User: How does this starting nanobody sit on its target, a LysM domain-containing protein from Paenibacillus?

Target: MLGGDLDAYASSDHTPIEYSVEIVNGDTLWSIASKHVHKGQDVREYIYNLKKVNGLKSSILQEGQTLRLP

Nanobody: QVQLVESGGGSVQAGGSLRLSCAASGNTSSIRLMGWFRQAPGKEREGVAALRIRRQEAYYADSVKGRFTVSLDNAKNTVYLQMNSLKPEDTALYYCAAGERVISPRHFDEEVYNYWGQGTQVTVSA

This is the structural model for those sequences.
Amino acid sequence: MLGGDLDAYASSDHTPIEYSVEIVNGDTLWSIASKHVHKGQDVREYIYNLKKVNGLKSSILQEGQTLRLP
Amino acid sequence: QVQLVESGGGSVQAGGSLRLSCAASGNTSSIRLMGWFRQAPGKEREGVAALRIRRQEAYYADSVKGRFTVSLDNAKNTVYLQMNSLKPEDTALYYCAAGERVISPRHFDEEVYNYWGQGTQVTVSA
């Protein structure tokens, strides 16, 4: 087996933990980002990254949707 | 607004089995996550098992994998913890907990749980 496709087998303690949240009624990108933004980080920048990692084309969230956190 | 009542605790010898029940009442439609925690004397409370309600997806602490099974009876609003092959190390006060949100992988973080039962004692003798 060759290189890059085998990285999952060679994973080390340095692999970041992926966090996600399940959307409930009333959630917005702003409310999610405000709760999870890192100290000192811009909430608008967080929202940009949040949309990017989830492939979101709009700001509309649906109950039960899983949203990965950057 | 949610009340949780645990039952089914007791004393058994090592190798035995017990089934814990957690009956939920009140505004249970808001619950998205159920968890079982335990606290042995002199130790911090630790997560044991968790269940995502909508997906019925279960998570277990490494120390109980293969021995404990969490399940749900929606008709009774009751979550069960089937504990097999019990060890003296499993002796603890067991708590049922319920959360209104799912944040993975924080399913054993007590901060994500909004409601707690009073606990039921499990004692496993050698």

Expert: Its CDR3 loop pairs backbone to backbone with the target strand from Ser20 to Glu22, while arginines in CDR1 and CDR2 meet target Glu22 and Glu63. Numbering is sequential along each chain. All structures and outcomes here are computed, not measured.

User: What does the nanobody mutation Arg55Gln do?

Expert: Arg55 hydrogen-bonds to target Thr66. The predicted effect is neutral. Glutamine bonds to target Glu22 instead, perhaps compensating.

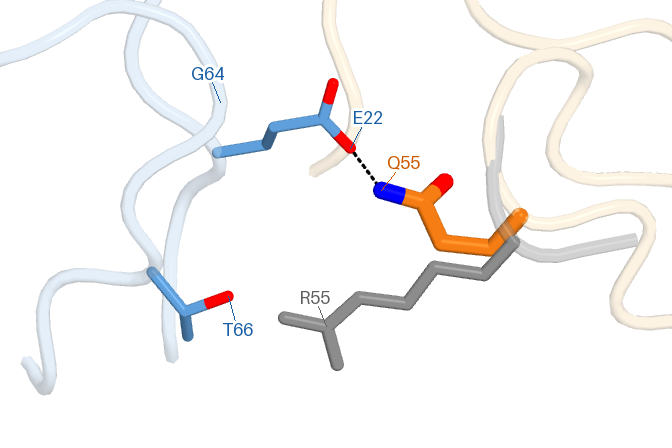
Arg55Gln near target Glu22, Gly64 and Thr66, with the old side chain gray, the new orange and the target blue. In every panel, a dashed line is a polar contact in that particular model; some don't hold up in repeat predictions, and the text doesn't count them.

User: And Arg52Lys + Ser104Pro?

Expert: Arg52 forms a salt bridge with target Glu22, and Ser104 pairs backbones with target Ser20. This is a far poorer predicted binder, with no reliable placement. Proline lacks an amide hydrogen and may break the pairing, though either mutation could be responsible.

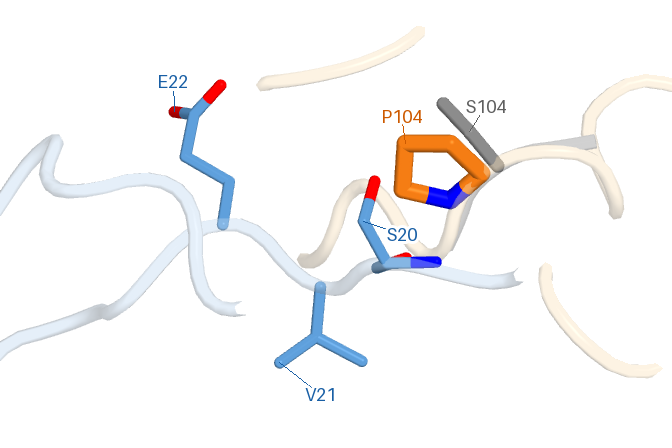
Ser104Pro overlaid on the template, near target Ser20, Val21 and Glu22.

User: Val102His + Pro105Ile?

Expert: Val102 lies against target Glu22, pairing backbones; Pro105 rests on target Ile17 and Tyr19. The predicted effect is strongly negative. Docking becomes uncertain, possibly because the loop loses its fit or rigidity.

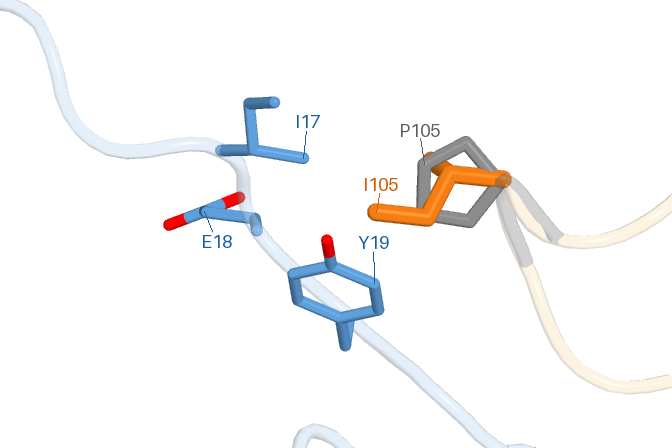
Pro105Ile overlaid on the template, near target Ile17, Glu18 and Tyr19.

User: What about Arg101Tyr?

Expert: Arg101 bonds to the target's Glu22 backbone and Asp27 carboxylate, near its like-charged Lys35. Predicted binding is much poorer, without a dependable pose. Tyrosine cannot form the salt bridge, which probably matters more than relieving repulsion.

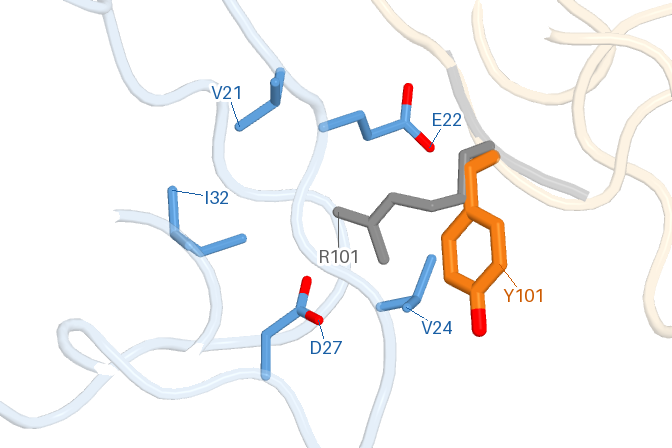
Arg101Tyr overlaid on the template, near target Glu22, Val24 and Asp27.

User: Ser104Tyr + Arg106Met?

Expert: Ser104 pairs with target Ser20, and Arg106 leans on target Tyr19. The prediction hardly moves. Both contacts persist, suggesting that position 104 works through its backbone.

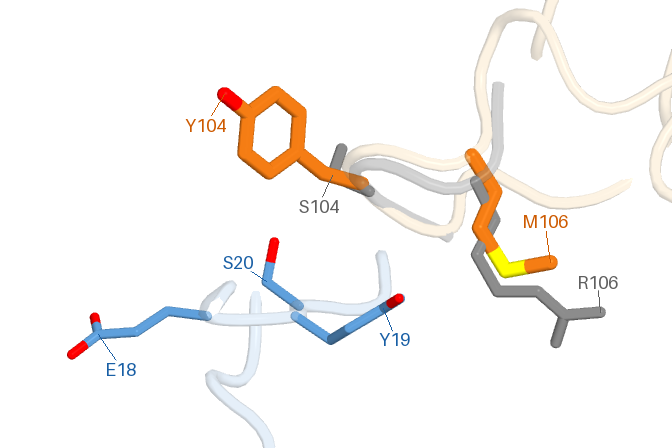
Ser104Tyr + Arg106Met beside target Glu18, Tyr19 and Ser20.

User: Arg52Trp + Arg101Leu?

Expert: These arginines form salt bridges with target Glu22 and Asp27, respectively. The design is a much poorer predicted binder. No convincing complex emerges; hydrophobic groups may suit this acidic surface badly, but their effects cannot be separated.

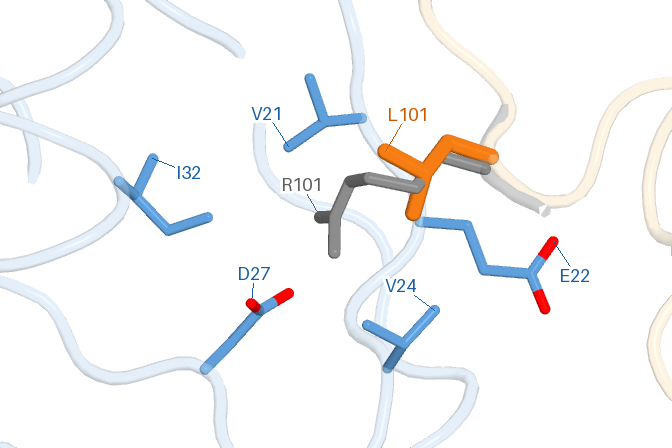
Arg101Leu with target Glu22, Val24 and Asp27.

User: How does Arg55Ser fare?

Expert: Arg55 reaches target Thr66. Predicted binding is about the same. Serine makes no lasting contact, so that hydrogen bond seems dispensable.

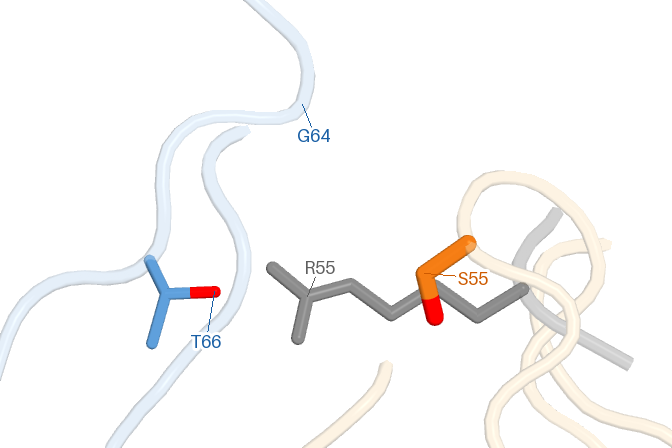
Arg55Ser near target Gly64 and Thr66.

User: Arg55Lys + Glu100Leu?

Expert: Arg55 bonds to target Thr66, while Glu100 grazes target Val24. The predicted effect is neutral, and the starting design remains the template. Both replacements preserve those contacts, which may explain the tie.

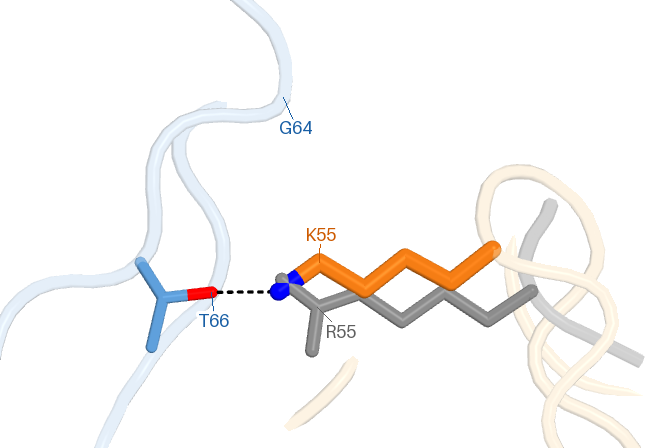
Arg55Lys beside target Gly64 and Thr66.

User: Arg106Leu?

Expert: Arg106 lies against target Tyr19. This is a better predicted binder and becomes the template. Leucine keeps the contact, and binder Arg32 gains packing against target Val24. A compact, branched, nonpolar group may fit the aromatic ring better than flexible arginine or methionine.

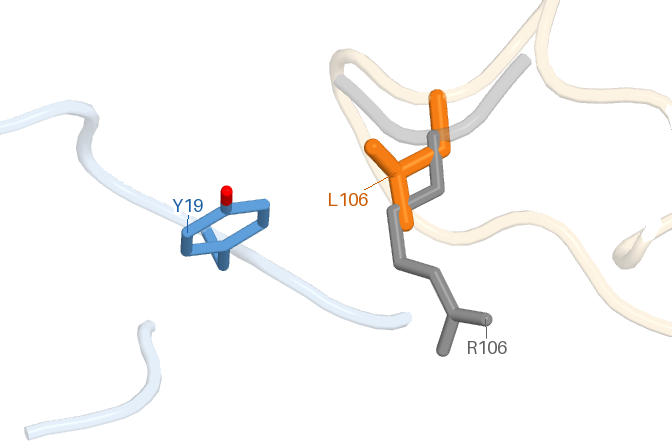
Arg106Leu beside target Tyr19.

User: Arg32Asn + Arg101Tyr?

Expert: Arg32 touches target Val24 and pairs with target Glu63; Arg101 holds the target's Asp27 and Glu22 backbone. The predicted effect is heavily negative, and placement is unreliable. Arg101Tyr does similar damage alone, so the share due to Arg32Asn is unknown.

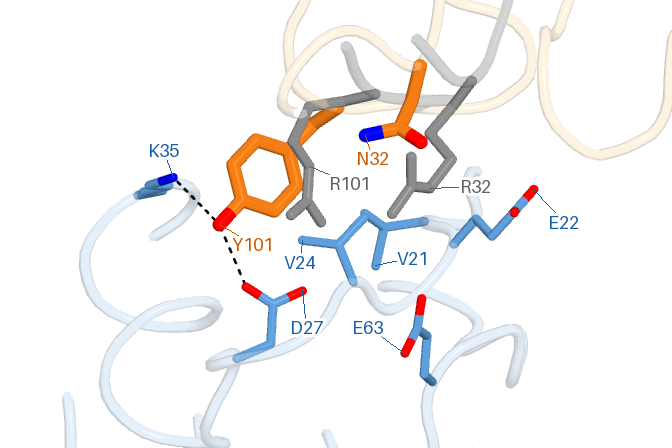
Arg32Asn + Arg101Tyr with target Glu22, Val24, Asp27 and Glu63.

User: Arg52His + Pro105Val?

Expert: Arg52 bridges to target Glu22, and Pro105 covers target Ile17 and Tyr19. A far poorer predicted binder results, with no trustworthy pose. Proline may brace the loop, though neither design replacing it isolates its role.

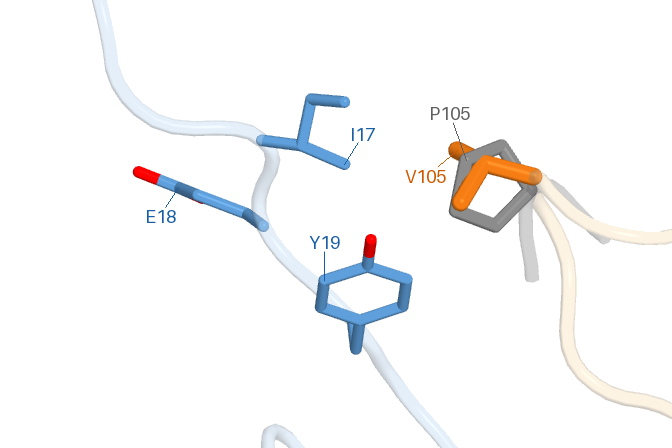
Pro105Val overlaid on the template, near target Ile17, Glu18 and Tyr19.

User: What about Arg52Asn + Asp109Ser?

Expert: Arg52 has its salt bridge to target Glu22; Asp109 has no stable target contact. The predicted effect is positive, and both mutations join the template. Asn52 hydrogen-bonds to target Glu22, binder Arg55 takes over the salt bridge, and Ser109 stays unengaged. Small, polar asparagine may make room for Arg55, though Asp109Ser could also contribute.

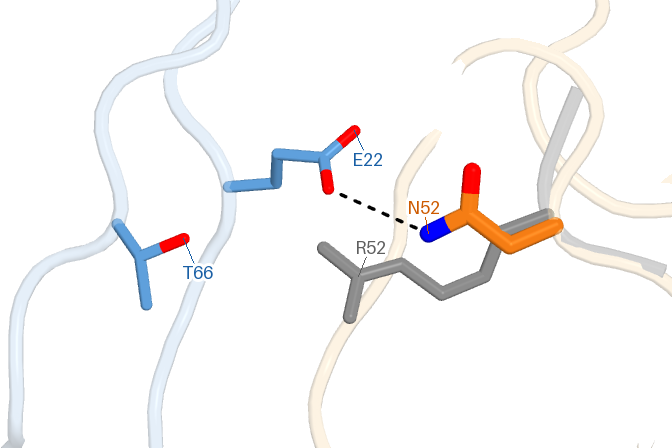
Arg52Asn near target Glu22 and Thr66.

User: Val102Tyr?

Expert: Val102 meets target Glu22 through packing and a backbone bond. The predicted effect is negative. Tyrosine keeps both, while binder Arg54 and Arg101 gain packing against target Glu22 and Val21, respectively. The contacts do not explain the loss.

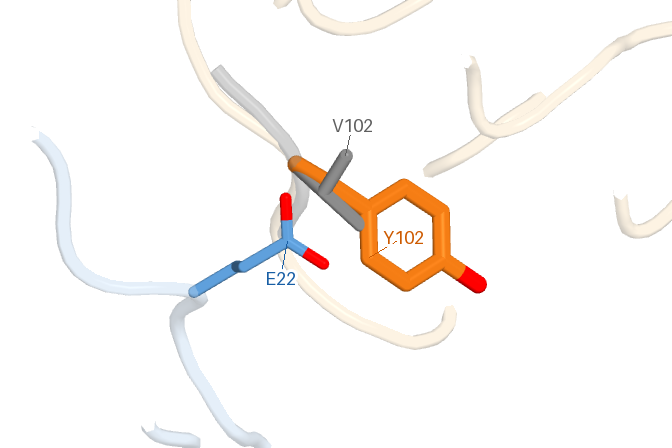
Val102Tyr beside target Glu22.

User: Arg55Lys + Gly99Ala?

Expert: Arg55 now engages the target's Glu22, Thr66 and Gly64 backbone; Gly99 has no persistent partner. Predicted binding is essentially unchanged. Lysine keeps the first two contacts, alanine adds none, and binder Arg54 gains a salt bridge to target Glu63, perhaps offsetting the lost bond.

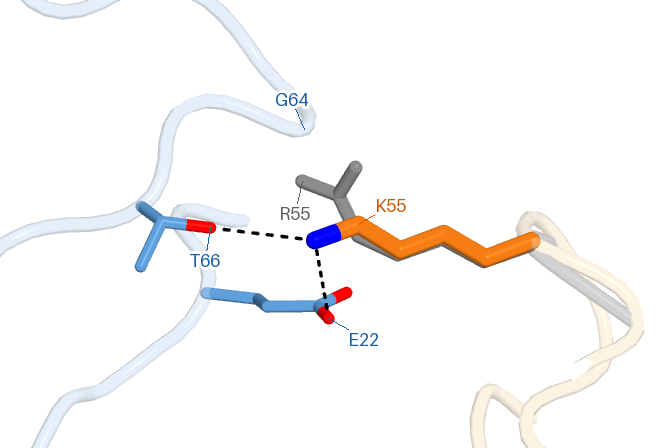
Arg55Lys with target Glu22, Gly64 and Thr66.

User: Arg55His + Ser104Met?

Expert: Arg55 has those same three partners, and Ser104 pairs with target Ser20. The predicted effect is neutral, so the template stays. Histidine hydrogen-bonds to target Glu22 and Gly64, and methionine retains the backbone pairing. Both positions appear accommodating.

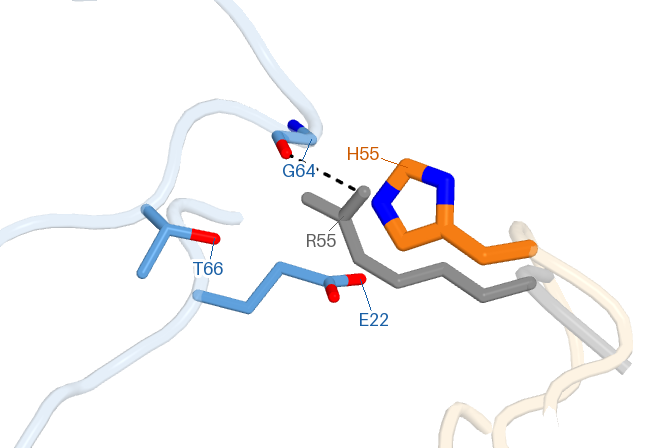
Arg55His with target Glu22, Gly64 and Thr66.

User: Arg101Lys + Ser104Glu?

Expert: Arg101 links target Asp27 and Glu22, while Ser104 bonds to target Ser20. This is a far poorer predicted binder, and its position is unresolved. Lysine keeps the charge but may miss arginine's forked hydrogen-bonding geometry; the new glutamate could also hurt.

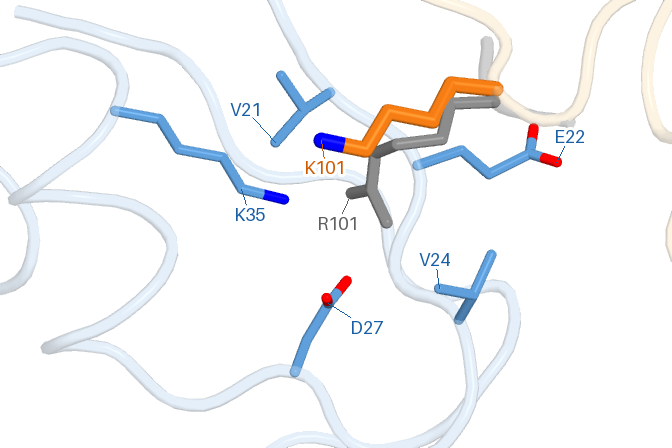
Arg101Lys overlaid on the template, near target Glu22, Asp27 and Lys35.

User: Arg55Lys + Leu106Arg?

Expert: Arg55 contacts target Glu22, Gly64 and Thr66; Leu106 sits on target Tyr19. The predicted effect is negative. Of these partners only Gly64 is lost, and binder Arg54 gains a salt bridge to target Glu63. Leu106Arg is the likelier cause, since it reverses an earlier gain and other designs with Lys55 are neutral.

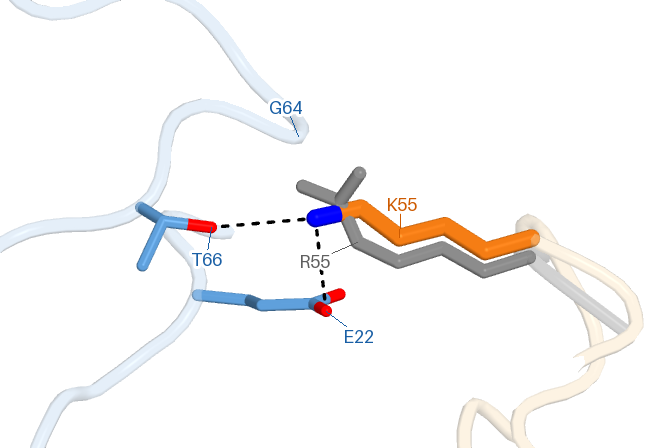
Arg55Lys near target Glu22, Gly64 and Thr66.

User: Glu57Lys + Glu100Leu?

Expert: Glu57 makes no consistent target contact, and Glu100 only brushes target Val24. The design is a better predicted binder and becomes the template. Neither replacement adds a contact, although binder Arg101 now rests against target Val24. Shedding negative charge may help near this acidic site. Glu100Leu also appears in a neutral design, but neither mutation is tested alone.

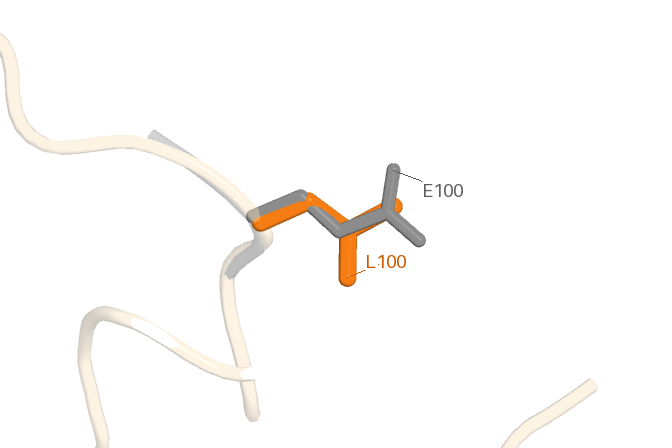
Glu100Leu, with the earlier binder overlaid on the new pose and no target residue near enough to draw.

User: Which design is best overall?

Expert: The one carrying Arg52Asn + Glu57Lys + Glu100Leu + Arg106Leu + Asp109Ser. It is a far better predicted binder than the start, with moderate confidence in its modelled interface.

Sequence: QVQLVESGGGSVQAGGSLRLSCAASGNTSSIRLMGWFRQAPGKEREGVAALNIRRQKAYYADSVKGRFTVSLDNAKNTVYLQMNSLKPEDTALYYCAAGLRVISPLHFSEEVYNYWGQGTQVTVSA

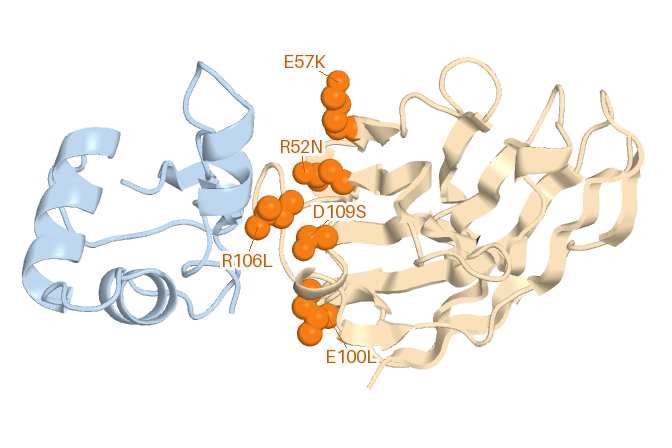
The final complex, with the target pale blue, the binder pale orange and mutated side chains as orange spheres.

User: What does this target want from a binder?

Expert: The predictions favor a CDR3 that pairs with the target's Ser20 to Glu22 strand through the backbones of binder positions 102 and 104. Valine does better than tyrosine at 102, while 104 appears to accept serine, tyrosine or methionine. Nonpolar binder residues complete the fit: Ile103 on target Val21, Pro105 on target Ile17 and Tyr19, and Leu106 on that same ring.

They also favor partners for the target's acids: binder Arg101 for target Asp27, Arg32 for target Glu63, and Asn52 with the more replaceable Arg55 for target Glu22. Fewer acidic residues on the surrounding binder loops may help.

The predictions argue against replacing binder Arg101 or restoring arginine at 106. Proline or glutamate at 104 and the loss of Pro105 also look risky, although that evidence comes only from paired mutations.